The binder covers a patch on a UPF0033 domain-containing protein from Pseudomonadota where a short loop of serine, cysteine and proline lies beside helices. These helices offer leucine, methionine and alanine side chains, along with polar and charged groups that include two lysines and a glutamate.

The target sequence is: MGLFGGKKQTATPATASQVALDDGRSVNVDEWVDCLGDSCPRPQLMTKKALGKAASGQIVGVKIDNPTSYEAVLAMLPELGGTLLGSPKGERGWQVVIRRN

The starting design, a minibinder of 69 residues, is: SDEEDEKFIINFLPKFLRRKAEEEGLLSERIKKDIKNILDFIEREFKSPELKREAYNAVIKVIKELENN

In silico complex, binder last:
């Protein structure tokens, strides 16, 4: 088991890595970006930075509760090199799930 | 880089403000709040004095355009 040398019990947030999309798919999010409570321009900038750091195929999740920022982020994804997989609601606002192209 | 981030913001702000004005009407209370938040962000987070000035000017230019249209 290697409980003390393994990664499984490092008090990591093992919760919230997996997101159920509205189309029935379940995806694991590689990087979360917390933009709850934020307004323009921070959600757009943080999304750009996260996608720029992600390797091709990685999944970025962005938590947004401002409707205007949410729509702005969706509109810029092609420009940022991301493909929208879904944006299911979270406890607050949306969880925008993006695959880095 | 900080400079790349600042240039990104300068480029997208006019597009964002114009789109929001089209959706909600000119100088709604929500767009005024967005503008205040944007200006506060520029003042607080921009490190380049030149790019900070460019960012302020970009916002001001769009506001003047929206007021005239």
């Amino acid at each position: 088991m290697g409980l003390f040398g393994g990664k499984k019990q490092t008090a990591t947030p093992a919760t919230a890595s997996q997101v159920a999309l509205d189309d029935g798919r379940s995806v694991n999010v590689d990087e979360w970006v917390d933009c709850l409570g934020d307004s323009c321009p921070r959600p757009q900038l943080m999304t750009k930075k996260a996608l720029g750091k992600a390797a091709s195929g990685q999944i970025v999740g962005v938590k947004i509760d401002n409707p205007t920022s949410y729509e702005a982020v969706l509109a810029m994804l092609p420009e940022l090199g991301g493909t929208l997989l879904g944006s299911p609601k979270g406890e607050r606002g949306w969880q925008v799930v993006i695959r880095r192209n | 880089s900080d400079e790349e981030d600042e240039k990104f913001i300068i480029n997208f702000l006019p597009k964002f403000l114009r789109r929001k004005a089209e959706e909600e009407g000119l100088l709604s209370e929500r767009i005024k709040k967005d503008i205040k938040n944007i200006l506060d962000f520029i003042e607080r987070e921009f490190k380049s004095p030149e790019l900070k000035r460019e960012a302020y000017n970009a916002v001001i230019k769009v506001i003047k355009e929206l007021e005239n249209n």

Nothing here is measured in a laboratory: every structure and every outcome is a computed prediction.

At the start, the binder's first helix lays F8, I9, F12 and F16 across this patch, while its E4 and D5 pair with the target's lysines. Its second helix brings N37, I38 and F41 against the target's loop. Each variant is made from the best design so far and compared with it.

Does F8I/F12P reduce how well the binder holds onto the target? Yes, the predicted hold is greatly reduced. In the starting design's first helix, F8 rests against target L45, K48, M76 and L80, and F12 against target C40, P41, Q44 and M76. The variant cannot be placed on the target with confidence. It gives up two aromatic rings and puts a proline where it may disrupt the helix, but we cannot divide the blame between the substitutions.

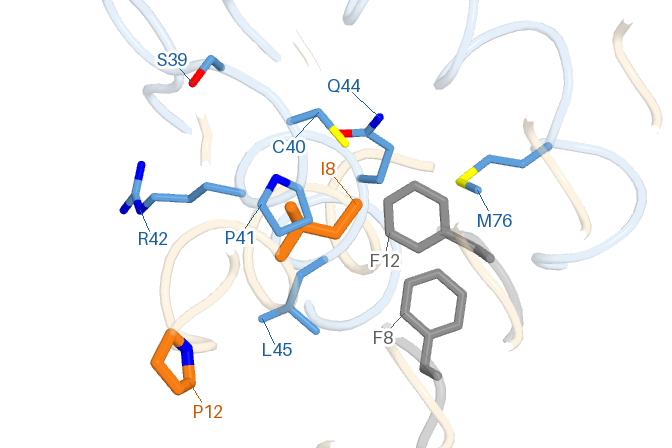
F8I/F12P is laid onto the earlier pose near target C40, P41, Q44, L45 and M76, with old side chains gray, new ones orange and target residues blue. Dashes in these pictures mark polar contacts in a single prediction; the description keeps to bonds found in a majority of the models.

How does L13Y alter the interaction between binder and target? The predicted interaction is greatly diminished. L13, in the binder's first helix, only grazes target C40 and P41, yet with tyrosine there no reliable arrangement of the complex emerges. Perhaps a larger ring with a polar tip does not fit the space that leucine fills.

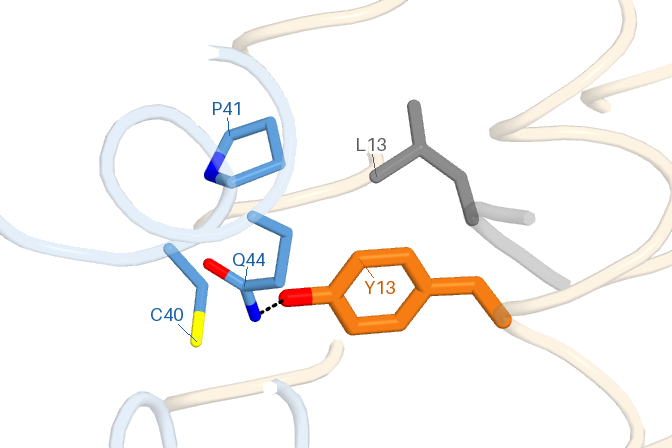
L13Y is shown with target C40, P41 and Q44.

Is F8M/F41Y expected to enhance affinity or reduce it? It is expected to reduce it. Methionine at binder position 8 still meets target L45 and K48 but loses M76 and L80. In the second helix, tyrosine rests on target P41 just as F41 does. The lost hydrophobic coverage at position 8 is the likelier cause, although neither substitution is tested alone.

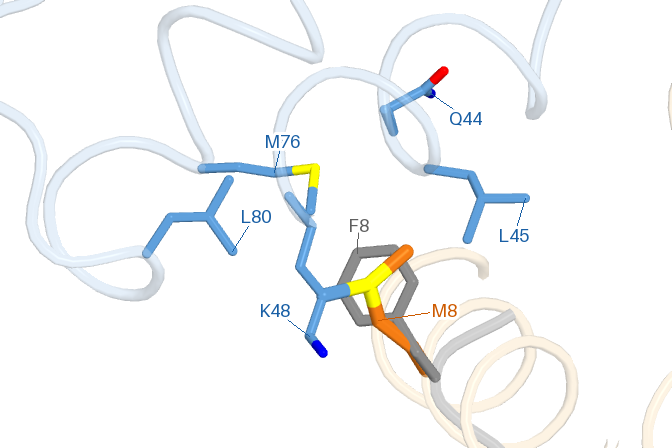
F8M is shown with target Q44, L45, K48, M76 and L80.

Does D5Y/F16S loosen the binder's hold? Yes, the modelled hold is far weaker. Beforehand, binder D5 lies against target L45 and K49 and forms salt bridges with K48 and K49, while binder F16, further along the first helix, covers target C40, T68 and A72. The variant has no dependable position on the target. Tyrosine lacks the negative charge and serine lacks the hydrophobic bulk, so either loss could be responsible.

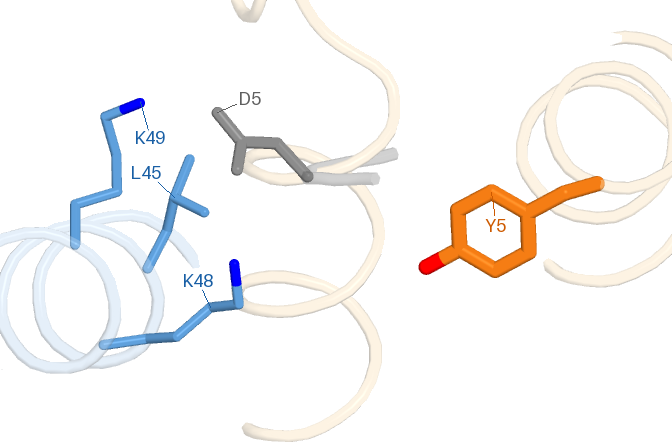
D5Y is laid onto the earlier pose beside target L45, K48 and K49.

What does I38M do to the interaction? The computed interaction is diminished. This residue in the binder's second helix touches target C40 both before and after, so the contacts do not explain the result. A compact, branched side chain may suit the space beside the loop better than a long, flexible one.

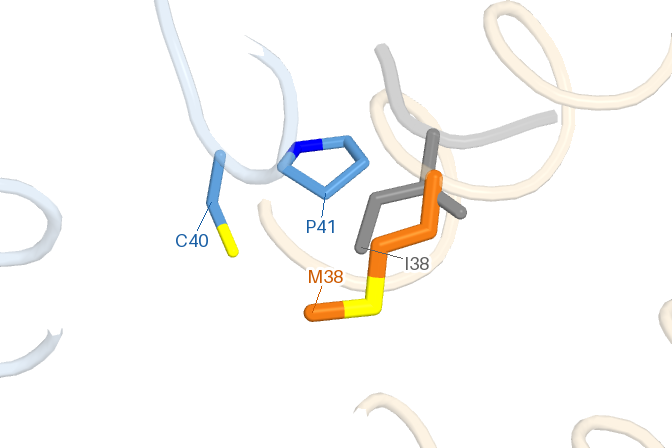
I38M is shown with target C40 and P41.

Should we expect K20E to raise affinity or lower it? It is expected to raise it greatly. Lysine at this first-helix position only brushes target T68, whereas glutamate settles against it. No new salt bridge appears, so the closer fit may be only part of the explanation, and reversing the charge might also relieve repulsion among the binder's nearby basic residues. This variant becomes the best design so far, and K20E is carried forward.

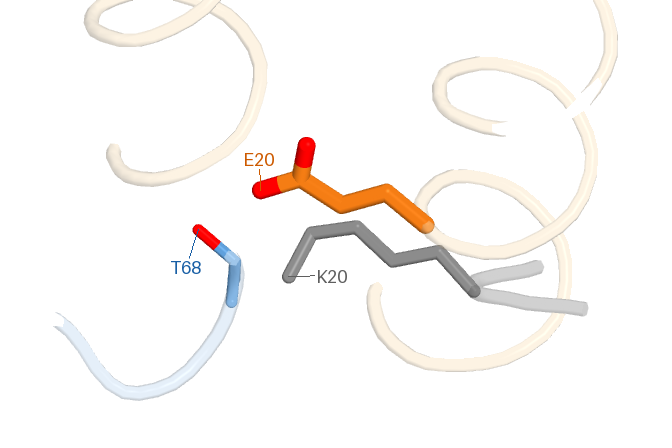
K20E is shown with target T68.

Does E6L/R19L weaken the hold on the target? Yes, the predicted hold is much weaker. Both positions lie in the binder's first helix, and position 6 makes no consistent target contact with either side chain. R19 lightly touches target A72 and A75, which leucine does not, and elsewhere binder E4 loses its salt bridge to target K48. Trading two charges for hydrophobic groups may act indirectly, since these modest contact changes hardly account for so large a drop.

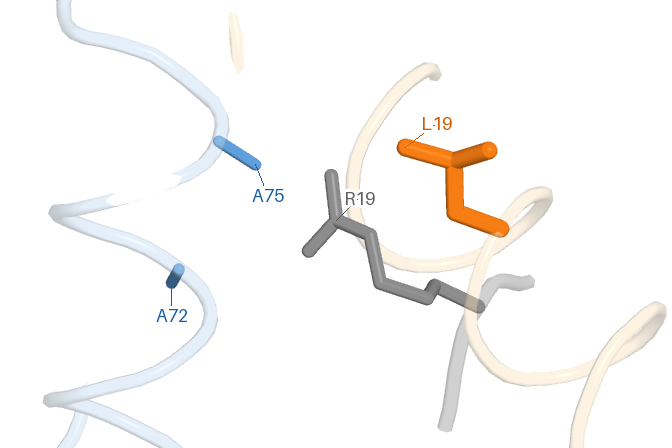
R19L is shown with target A72 and A75.

How does F8L/E45M change the interaction? It is predicted to be greatly diminished. In the best design so far, F8 spans target Q44, L45, K48, M76 and L80, while binder E45, in the second helix, has no lasting contact with the target. The variant finds no convincing placement. Losing the ring at position 8 is the natural suspect, as in the isoleucine and methionine variants, but each of these also carries a second substitution.

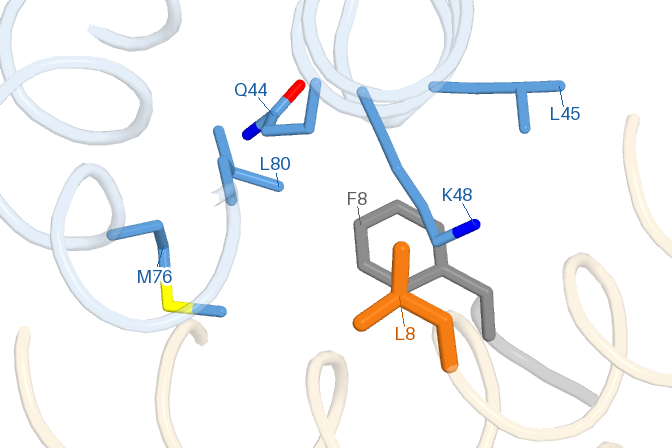
F8L is shown with target Q44, L45, K48, M76 and L80.

Is E4Q/I38L expected to be affinity-enhancing or affinity-reducing? It is expected to be strongly reducing. Neutral glutamine in the binder's first helix gives up the salt bridge to target K48, and leucine in the second helix meets target P41 where isoleucine meets C40. Both the missing charge and the altered branching could contribute.

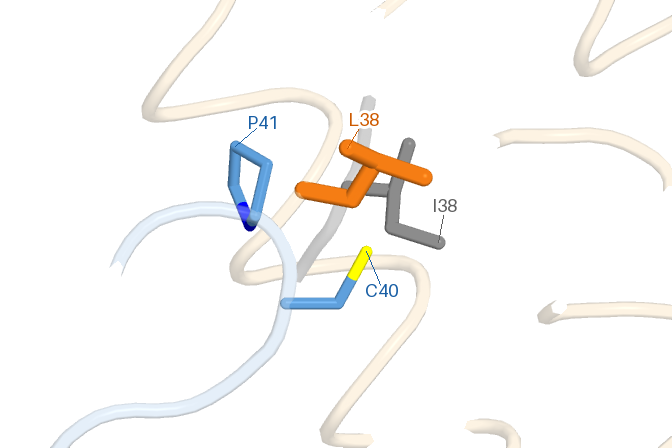
I38L is shown with target C40 and P41.

Does F16L reduce the binder's grip? Yes, the computed grip is greatly reduced. Leucine at this first-helix position keeps target C40 but no longer reaches T68 or A72, and binder F12 also slips off target C40. A hydrogen bond gained between binder R30 and target T68 does not make up the difference. Because this substitution stands alone, it suggests that position 16 needs the ring's reach as well as its hydrophobicity.

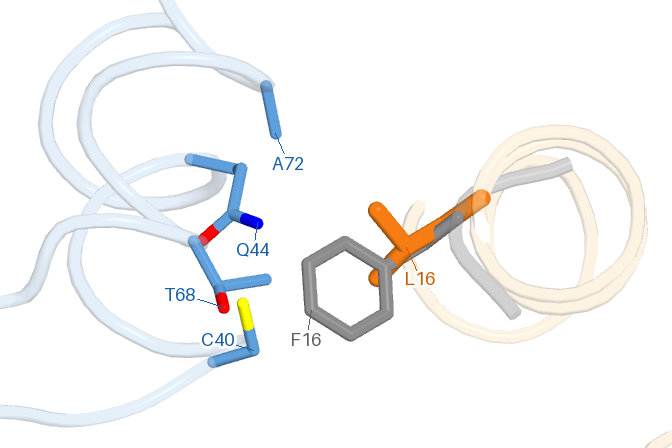
F16L is shown with target C40, Q44, T68 and A72.

How does F12D affect the interaction? The modelled interaction is greatly diminished. F12 sits midway along the binder's first helix, against target C40, P41, Q44 and M76, and with aspartate the complex has no trustworthy arrangement. A short, charged side chain would probably leave a gap and be costly to bury against this largely nonpolar surface.

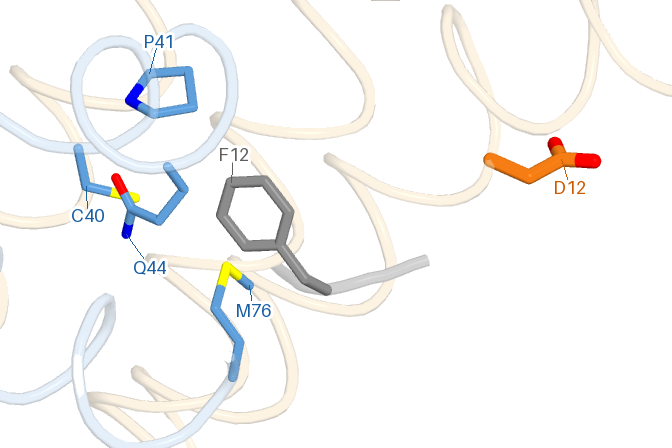
F12D is laid onto the earlier pose beside target C40, P41, Q44 and M76.

Would we expect E4L/N37I to enhance affinity or reduce it? A large reduction is expected. Leucine at binder position 4 loses the salt bridge to target K48. In the second helix, N37 only skims target S39, while isoleucine leans on target R42. The whole binder shifts: its F8 trades target Q44 for E79, its F12 and L13 meet target L45, and its D5 loses both target L45 and the salt bridge to K49. The new contacts apparently fail to replace the old, though we cannot tell which substitution drives the shift.

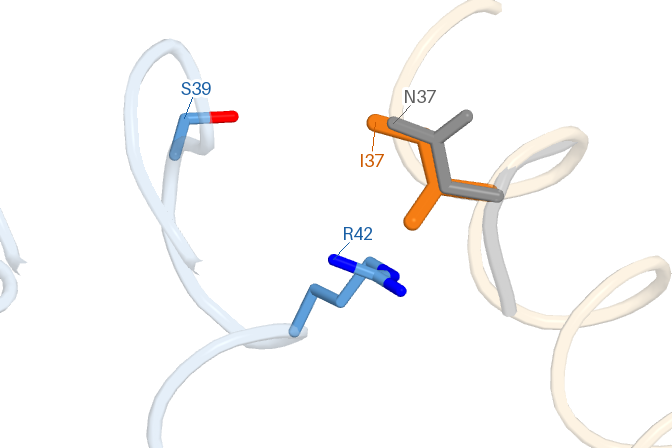
N37I is shown with target S39 and R42, with the old binder laid onto the new pose.

Does F12Y lessen the hold on the target? No, the predicted hold is about the same. Tyrosine stays against target Q44 and M76 and adds a hydrogen bond to Q44, but leaves C40 and P41. Elsewhere, binder D5 and L13 gain contact with target K49 and P41 respectively, binder K15 forms a salt bridge with target E79, and binder F8 loses target Q44 and L80. Gains and losses seem to balance, and the best design so far keeps F12.

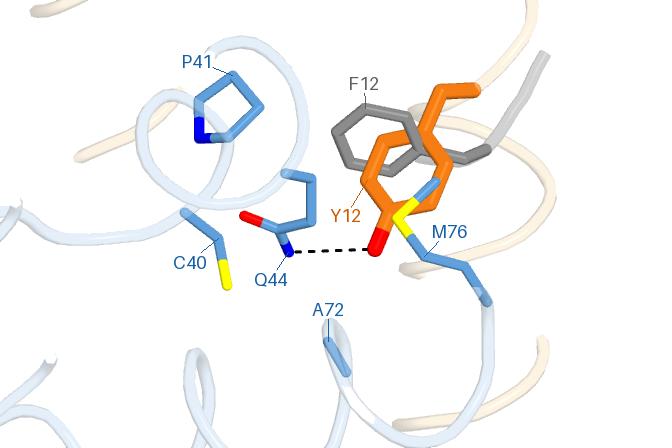
F12Y is shown with target C40, P41, Q44, A72 and M76.

How does E6D/K15R alter the interaction? The predicted interaction is enhanced. Within the binder's first helix, position 6 still has no regular target contact, but arginine at position 15 forms a salt bridge with target E79, which lysine only grazes. Arginine's long reach and broad charged tip suit a carboxylate, making it the likelier contributor, although it is not tested alone. Both substitutions join K20E in the best design so far.

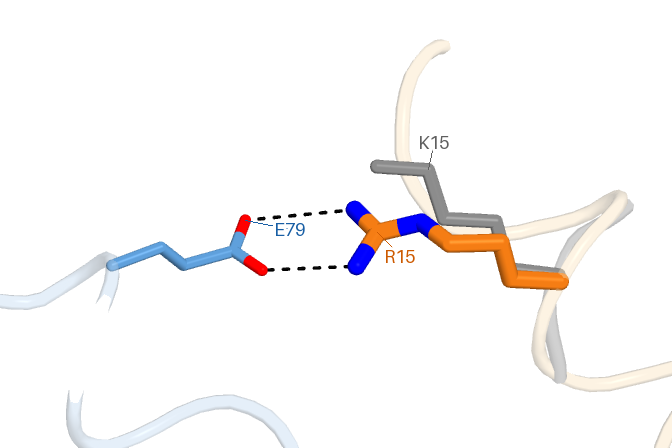
K15R is shown with target E79.

Is F8W expected to raise affinity or lower it? It is expected to lower it. Tryptophan at this first-helix position keeps target Q44, L45, K48 and M76 but loses L80. Binder E4 also loses its salt bridge to target K48, and binder E23 comes close to the like charge of target E71. The bulkier ring may disturb how the helix sits.

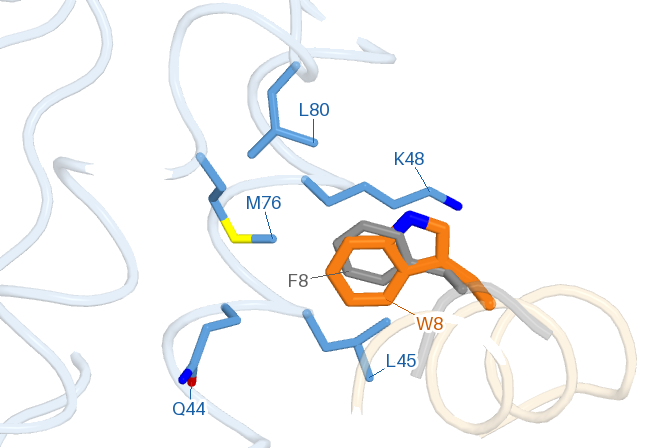
F8W is shown with target Q44, L45, K48, M76 and L80.

Does F8W/F16L reduce how well the binder holds on? Yes, the predicted hold is greatly reduced. Here tryptophan retains all of F8's partners, including target L80, but leucine again loses target T68 and A72. Binder E4 loses its salt bridge, binder F12 its contact with target C40, and binder N37 its hydrogen bond to target S39. Binder D34 gains target T68, while binder E23 again approaches target E71. The drop is larger than with F8W alone, which suggests that extra bulk at position 8 cannot replace the ring at position 16.

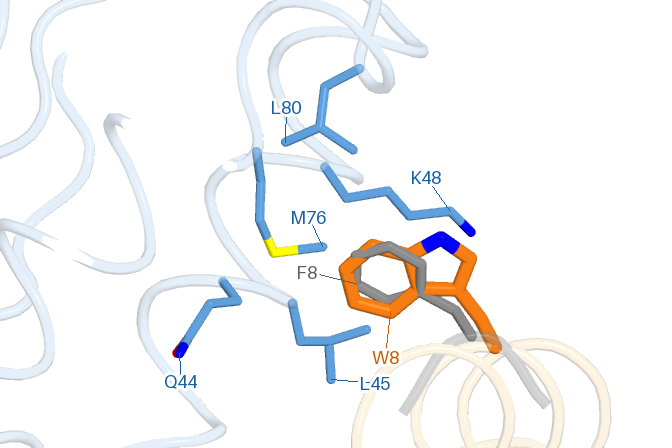
F8W, within F8W/F16L, is shown with target Q44, L45, K48, M76 and L80.

The best design overall is E6D/K15R/K20E, which has a confidently modelled interface and is predicted to bind far better than the starting design.

Its sequence is: SDEEDDKFIINFLPRFLRREAEEEGLLSERIKKDIKNILDFIEREFKSPELKREAYNAVIKVIKELENN

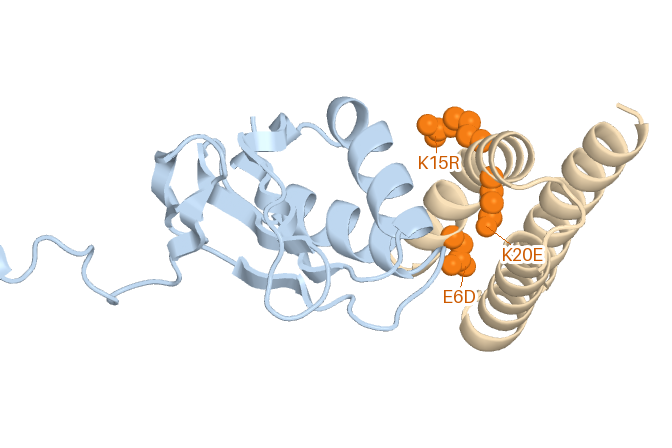
The whole final complex is shown with the target pale blue, the binder pale orange and the side chains that differ from the start as orange spheres.

What, then, does this target want from a binder? The predictions favor a row of aromatic rings on the first helix: F8 against target L45, K48, M76 and L80, F12 against target C40, P41, Q44 and M76, and F16 against target C40, T68 and A72. Tyrosine serves about equally at position 12. Around this core they favor acidic binder residues at positions 4 and 5 facing the target's lysines, arginine at 15 facing target E79, and glutamate at 20 against target T68. The favored design covers target C40 and P41 with its hydrophobic I9, I38 and F41, and its R30 and N37 form hydrogen bonds to target T68 and S39.

The predictions disfavor leucine at binder position 16, aspartate at 12, tryptophan at 8, tyrosine at 13 and methionine at 38. Variants that remove the ring at position 8 or the charges at 4, 5 or 19 also fare worse, although that evidence comes only from paired substitutions.